The target was a DUF4258 domain-containing protein from Acidithiobacillus.

Target sequence: MTIRGIAESTLDAVLRNPGQIVTVKNGLVAYQSVVFSDTGPNMLIRVIVTHGELPLRVVTVYQTSKITKYWRAS

Starting antibody Fv, with VH and VL each numbered sequentially: VH: EVQLQQSGAELVRPGASVKLSCTASGFTFTKSFSHWVKQRPEQGLEWIGRINLEKGITRYAPKFQDKATITADTSSNTAYLQLSSLTSEDTAVYYCTRTPIFKDSGMDYWGQGTTLTVSS VL: DIQMTQTTSSLSASLGDRVTISCRASQDIDDHLNWYQQKPDGTVKLLIYYADNLESGVPSRFSGSGSGTDYSLTISNLEQEDIATYFCQQYYSLPFTFGGGTKVEIK

Predicted complex (target, then binder):
Amino acid sequence: MTIRGIAESTLDAVLRNPGQIVTVKNGLVAYQSVVFSDTGPNMLIRVIVTHGELPLRVVTVYQTSKITKYWRAS
Amino acid sequence: EVQLQQSGAELVRPGASVKLSCTASGFTFTKSFSHWVKQRPEQGLEWIGRINLEKGITRYAPKFQDKATITADTSSNTAYLQLSSLTSEDTAVYYCTRTPIFKDSGMDYWGQGTTLTVSS
Amino acid sequence: DIQMTQTTSSLSASLGDRVTISCRASQDIDDHLNWYQQKPDGTVKLLIYYADNLESGVPSRFSGSGSGTDYSLTISNLEQEDIATYFCQQYYSLPFTFGGGTKVEIK
Repeated sequence: MTIRGIAESTLDAVLRNPGQIVTVKNGLVAYQSVVFSDTGPNMLIRVIVTHGELPLRVVTVYQTSKITKYWRAS
Repeated sequence: EVQLQQSGAELVRPGASVKLSCTASGFTFTKSFSHWVKQRPEQGLEWIGRINLEKGITRYAPKFQDKATITADTSSNTAYLQLSSLTSEDTAVYYCTRTPIFKDSGMDYWGQGTTLTVSS
Repeated sequence: DIQMTQTTSSLSASLGDRVTISCRASQDIDDHLNWYQQKPDGTVKLLIYYADNLESGVPSRFSGSGSGTDYSLTISNLEQEDIATYFCQQYYSLPFTFGGGTKVEIK
């Protein structure tokens, strides 16, 4: 995938082995991982998917340098 | 309590190499970046580079690419800065610092600094 | 490289004063800016990250503001322990770069 500059292999890696899975809102969860950058700040990749059904359906994908805002400490 | 304890002051001759150390305690060493920062009064603070201690990947500022080598020994929680082909321009205080890998921020803890003097 | 400029190298203020330290980036850094305090003994602490987020354990009299290329650190009520040099630093792109520092003294 090249959506918002995110490679498809990165998307697949986050979905297969997320760093965290967190609730976003009813029916949606975020599969998320920190990815380290060669050129800039570290980024949190967030894959927003539908909760409760298989196969998982990707609603949106984005990345953010605001890791502390979204990363759950526990 | 997070601590970064740096090795003592060094006096070395031009052309030599030196290896500075920084021993970490009070946090999970491998879940962090270790950075090195050079301070000279007229040049201010300069970021030398960092090592991702989880992945073993290093990145350097271009100015230091051929001067500095950053390594680590995770069994002793110690990061190292090796400086080669020393000149008077390498005379400075060198700080080690850290950033947790799950934090979006700067260097939240700094060592006490190591003074390096390169003198003929 | 992104150049960080602190045009005021030294300032003097009275205890209790509101002090503002400015920092300008040579390009838009999208709030990827930290502030550090270096005490006279060389001790360095992170004060503010991501332009306006107060680091844990830092007194609430410190605050950050700004966006784009222009950022500021404010000390709302200057105390004796705030005598130090303050550095901004961008982390928008490698290499990370620092401003030249602003030394705060009590007059």

Every structure and outcome here was computed, and none was confirmed by experiment.

## Trial 1: VH Ile101 and VL Tyr50

Mutating VH isoleucine 101 to leucine and VL tyrosine 50 to valine weakened predicted binding. In the starting design, the first template, Ile101 (CDR-H3) lay against target Phe36 and Tyr50 (CDR-L2) against target Lys66. The variant could not be placed reliably, and neither mutation could be blamed individually.

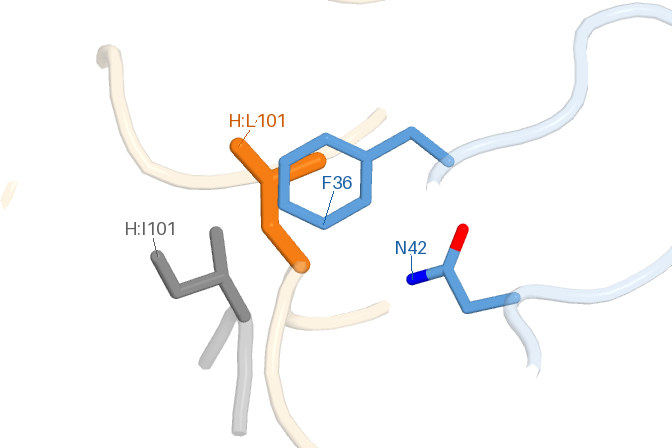
VH isoleucine 101 to leucine, with the old side chain gray, the new one orange, and target Phe36 and Asn42 blue. Each close-up shows one of several predicted models, with close polar atoms joined by dashes; the description keeps to bonds found in a majority of the models.

## Trial 2: VL Tyr91

Changing VL tyrosine 91 to tryptophan left predicted binding about the same. The larger CDR-L3 ring kept the contact with target Pro41 and reached target Ser65. VL Tyr50 gained a hydrogen bond to that serine and VH Asp104 settled against target Thr68, but VH Asn52 left target Phe36. The template stayed.

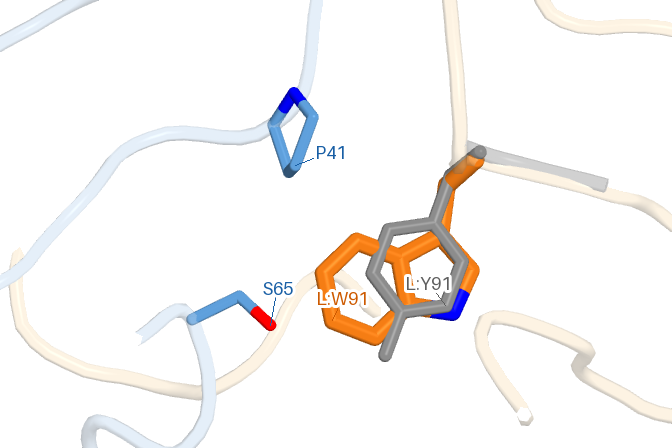
VL tyrosine 91 to tryptophan, with target Pro41 and Ser65.

## Trial 3: VL Tyr91

With VL tyrosine 91 to histidine, predicted binding was far weaker. No dependable binding arrangement emerged. Proline stacks well on aromatic faces, and the smaller, more polar histidine ring probably made a poor partner for target Pro41.

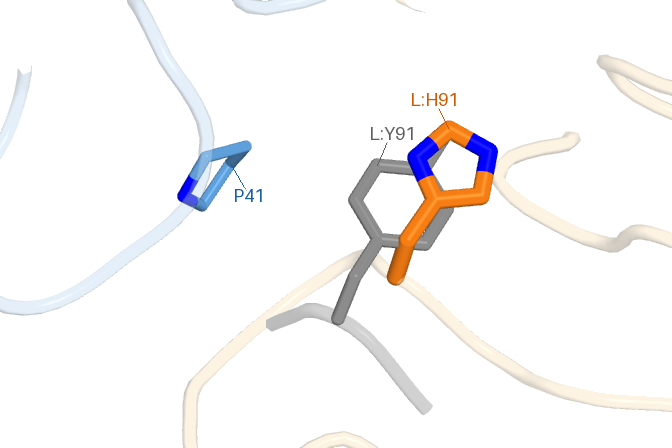
VL tyrosine 91 to histidine, with target Pro41.

## Trial 4: VH Phe33

The mutation of VH phenylalanine 33 to tyrosine made little difference to predicted binding. This CDR-H1 ring still rested on target Phe36 and Asn42, and the variant added a hydrogen bond to Asn42. The extra bond brought no clear benefit in this template, which was retained.

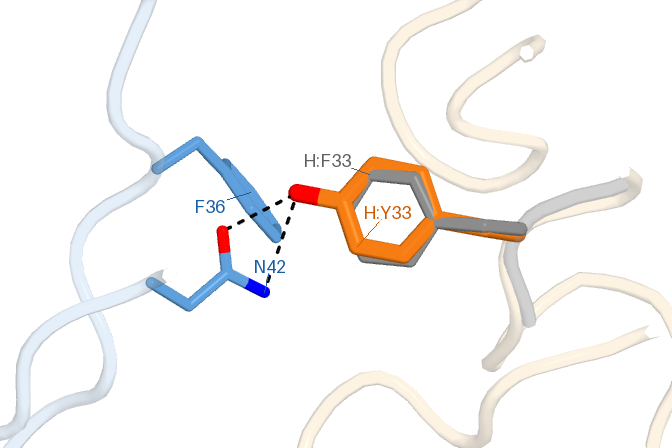
VH phenylalanine 33 to tyrosine, with target Phe36 and Asn42.

## Trial 5: VH Asp104

Changing VH aspartate 104 to tyrosine made predicted binding much weaker. The CDR-H3 aspartate had lain against target Lys66 and Ile67 and hydrogen-bonded to target Thr68. The variant's placement was uncertain, suggesting that a neutral ring could not replace a compact carboxylate there.

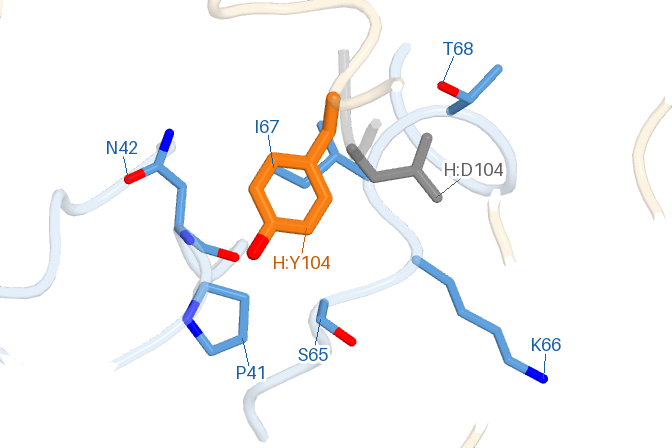
VH aspartate 104 to tyrosine, overlaid on the template's pose near target Lys66, Ile67 and Thr68.

## Trial 6: VH Phe102

Mutating VH phenylalanine 102 to isoleucine sharply weakened predicted binding. The CDR-H3 ring had packed against target Val34 and Trp71, whereas the variant yielded no trustworthy complex. Isoleucine is also hydrophobic, so the ring's reach and flat shape probably mattered.

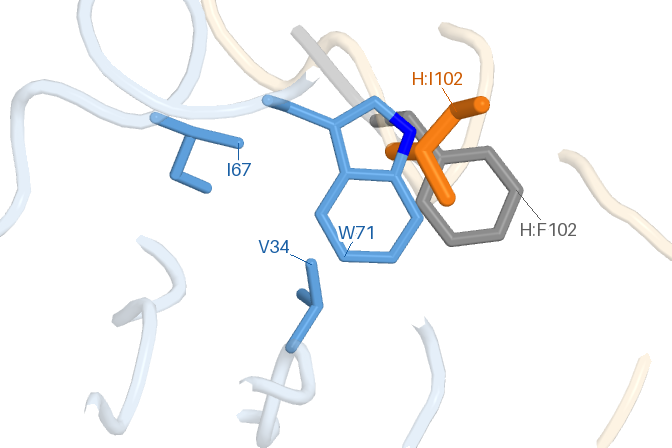
VH phenylalanine 102 to isoleucine, with target Val34, Ile67 and Trp71.

## Trial 7: VL Tyr92

After VL tyrosine 92 to phenylalanine, predicted binding was essentially unchanged. Either ring at this CDR-L3 position only grazed target Thr39, Gly40 and Pro41, so the hydroxyl seemed to contribute little. The mutation was not kept.

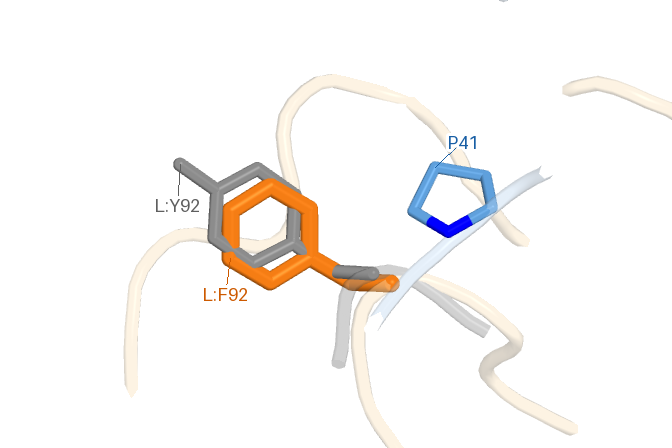
VL tyrosine 92 to phenylalanine, with target Pro41.

## Trial 8: VH Asp104

The mutation of VH aspartate 104 to glycine gave far weaker predicted binding. No reliable pose was found. Glycine leaves no side chain to meet target Lys66, Ile67 or Thr68, so excess bulk seemed an incomplete explanation for the earlier tyrosine result.

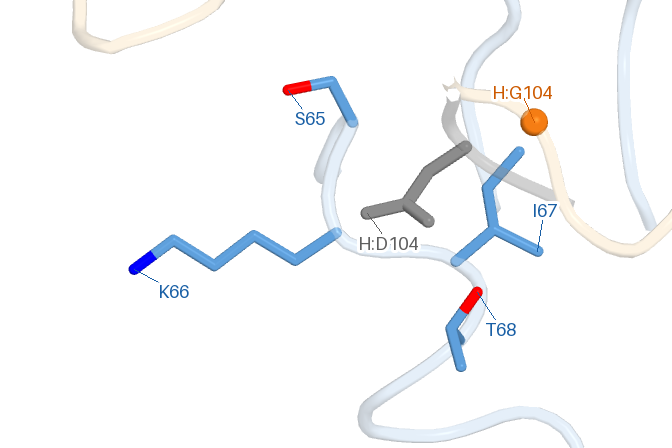
VH aspartate 104 to glycine, overlaid on the template's pose near target Lys66, Ile67 and Thr68.

## Trial 9: VH Ile101

Changing VH isoleucine 101 to glutamine left predicted binding roughly level. Glutamine still lay against target Phe36, although VH Asn52 lost touch with that ring. The position evidently tolerated a polar side chain, but the template remained as it was.

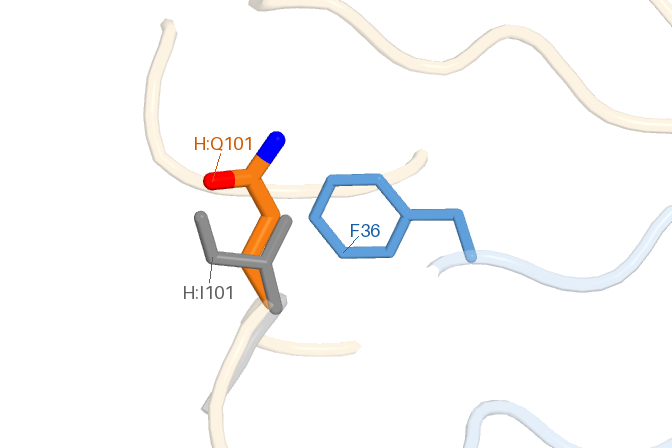
VH isoleucine 101 to glutamine, with target Phe36.

## Trial 10: VL Tyr92

With VL tyrosine 92 to asparagine, predicted binding became stronger. Like tyrosine, asparagine merely brushed target Thr39, Gly40 and Pro41, but VL Tyr50 now packed against target Ser65 and hydrogen-bonded to it. Removing the ring may have helped neighboring loops settle, though the residue's own contacts did not explain the gain. This variant became the template.

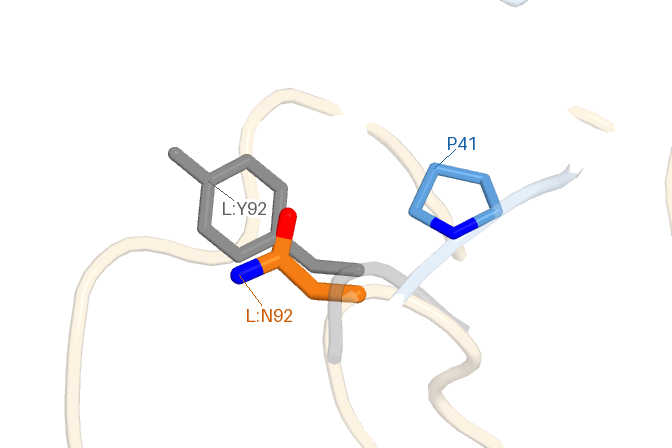
VL tyrosine 92 to asparagine, with target Pro41.

## Trial 11: VH Arg59

Mutating VH arginine 59 to asparagine strengthened predicted binding. The CDR-H2 arginine had lain against target Asp38 in a salt bridge, which gave way to a hydrogen bond. Exposed salt bridges often yield little net energy, and a shorter side chain may have cost less to hold in place. Asn59 joined the template.

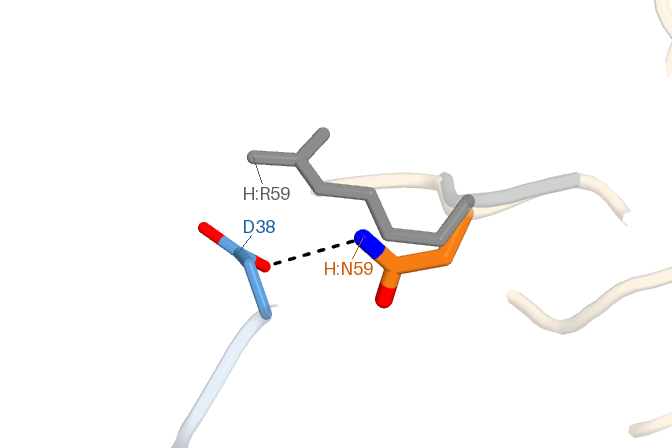
VH arginine 59 to asparagine, with target Asp38.

## Trial 12: VH Asp104

Changing VH aspartate 104 to leucine left predicted binding far weaker. In this template, the aspartate hydrogen-bonded to target Thr68 and to the backbone of Ile67 and Thr68, while resting on target Lys66 and Ile67. The variant had no convincing pose. Leucine has a similar branched shape, so the missing polarity or charge was the likely cause.

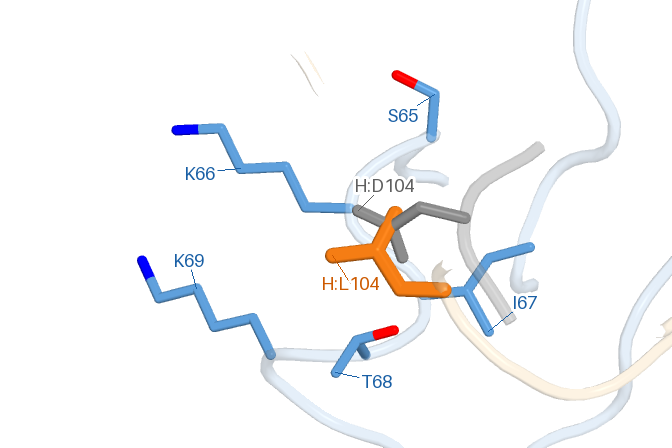
VH aspartate 104 to leucine, overlaid on the template's pose near target Lys66, Ile67 and Thr68.

## Trial 13: VL Tyr91

The mutation of VL tyrosine 91 to phenylalanine scarcely altered predicted binding. Both rings packed against target Pro41, implying that the aromatic face mattered more than the hydroxyl. The template kept its tyrosine.

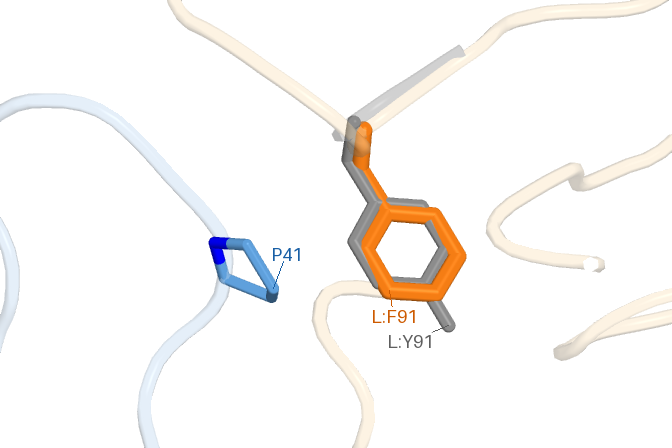
VL tyrosine 91 to phenylalanine, with target Pro41.

## Trial 14: VH Phe33

In the template carrying VL Asn92 and VH Asn59, VH phenylalanine 33 to tyrosine gave stronger predicted binding. Tyrosine hydrogen-bonded to target Asn42 and stayed against it but moved off target Phe36, while VH Phe102 regained contact with target Val34. The same mutation had been neutral in trial 4, so its value apparently depended on its surroundings. It was carried forward.

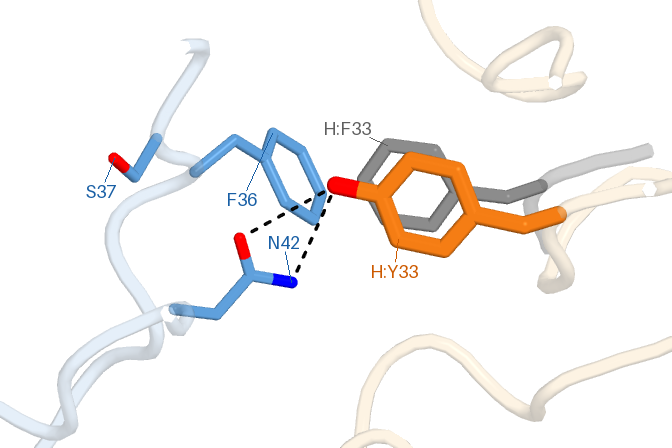
VH phenylalanine 33 to tyrosine, with target Phe36, Ser37 and Asn42.

## Trial 15: VL Tyr91

Mutating VL tyrosine 91 to threonine greatly weakened predicted binding. The short side chain hardly reached target Pro41. VH Asp104 also lost its hydrogen bond to the target Ile67 backbone, and VL Tyr50 its packing on target Ser65, suggesting that a large ring steadied nearby contacts too.

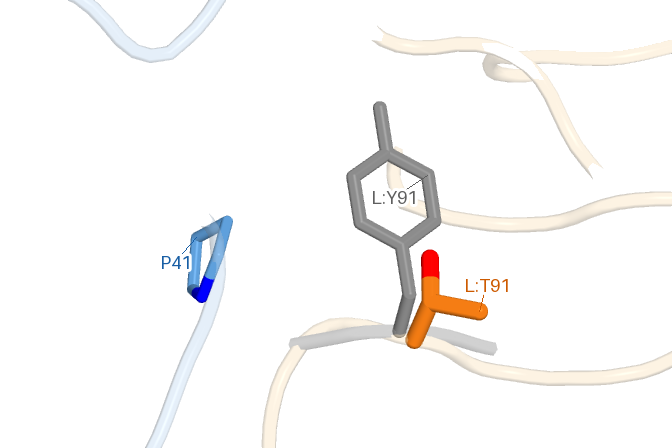
VL tyrosine 91 to threonine, with target Pro41.

## Trial 16: VH Ile101 and VL Tyr91

Together, VH isoleucine 101 to leucine and VL tyrosine 91 to tryptophan made predicted binding stronger. The new residues kept the contacts with target Phe36 and Pro41, respectively. VH Phe102 now reached Phe36 too, while VL Tyr49 left target Thr68. Better hydrophobic packing was a plausible cause, but neither mutation was tested alone in this template. Both were kept. Since leucine was tolerated here, VL Val50 became the likelier culprit in trial 1.

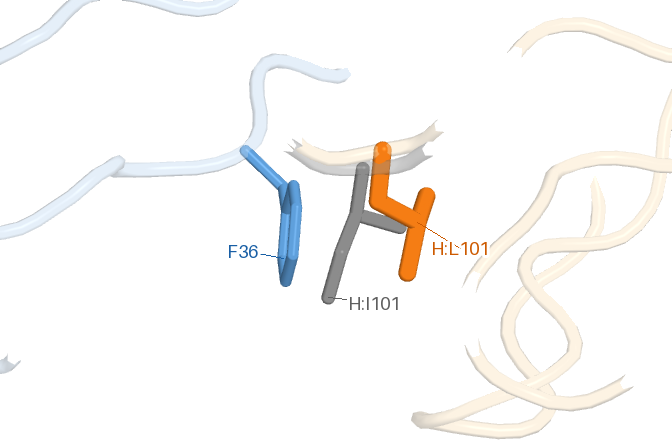
VH isoleucine 101 to leucine, with target Phe36.

## Trial 17: VH Arg50 and VL Leu94

With VH arginine 50 to valine and VL leucine 94 to alanine, predicted binding was much weaker. Arg50 (CDR-H2) had hydrogen-bonded to the target Ser37 backbone, whereas valine made no lasting contact. Ala94 (CDR-L3) kept the packing and backbone hydrogen bond with target Thr39 but lost target Asp38, as did VH Asn59. New contacts from VH Leu101 to target Asn42 and from VL Phe96 to target Thr39 and Gly40 apparently did not compensate. The two mutations' effects could not be separated, and neither was kept.

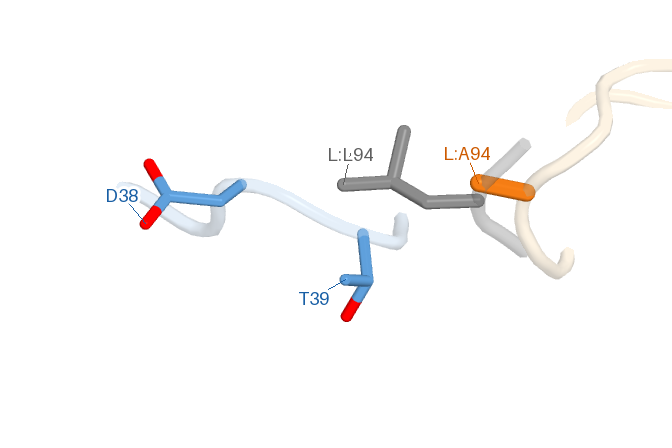
VL leucine 94 to alanine, with target Asp38 and Thr39.

## What the target wants

The best design came from trial 16, with far stronger predicted binding than the start and a confidently modelled interface. It carried VH Tyr33, Asn59 and Leu101, and VL Trp91 and Asn92.

Final sequence: VH: EVQLQQSGAELVRPGASVKLSCTASGFTFTKSYSHWVKQRPEQGLEWIGRINLEKGITNYAPKFQDKATITADTSSNTAYLQLSSLTSEDTAVYYCTRTPLFKDSGMDYWGQGTTLTVSS VL: DIQMTQTTSSLSASLGDRVTISCRASQDIDDHLNWYQQKPDGTVKLLIYYADNLESGVPSRFSGSGSGTDYSLTISNLEQEDIATYFCQQWNSLPFTFGGGTKVEIK

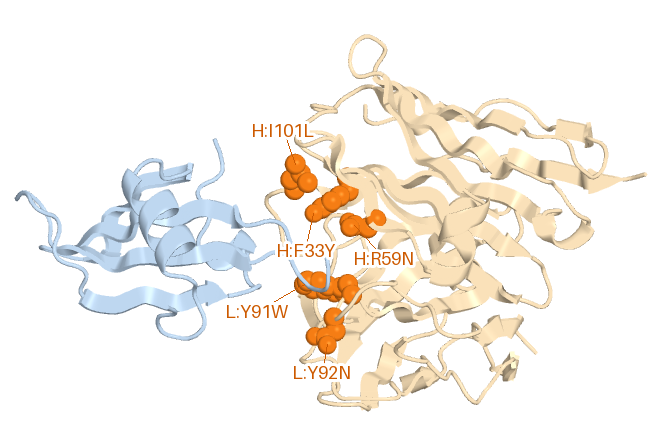
The final complex, with the target pale blue, the binder pale orange and the mutated side chains as orange spheres.

Along the target loop from Phe36 to Asn42, the predictions favored hydrogen bonds from VH Tyr33 to Asn42 and from VH Asn59 to Asp38, with a large aromatic ring at VL 91 against Pro41. Beside it, at VL 92, asparagine did better than a ring. They also favored VH Phe102 against target Val34, Phe36 and Trp71, while VH 101 was more permissive. At the target loop from Ser65 to Lys66 and the adjoining helix, they favored VH Asp104 bonding to Thr68, with VL His32 and Tyr50 bonding to Ser65.

The predictions argued against replacing VH Asp104 with tyrosine, glycine or leucine, removing the ring at VH 102, or putting histidine or threonine at VL 91. Shortening VH Arg50 and VL Leu94 together was also disfavored, so both seemed best kept against target Ser37 to Thr39.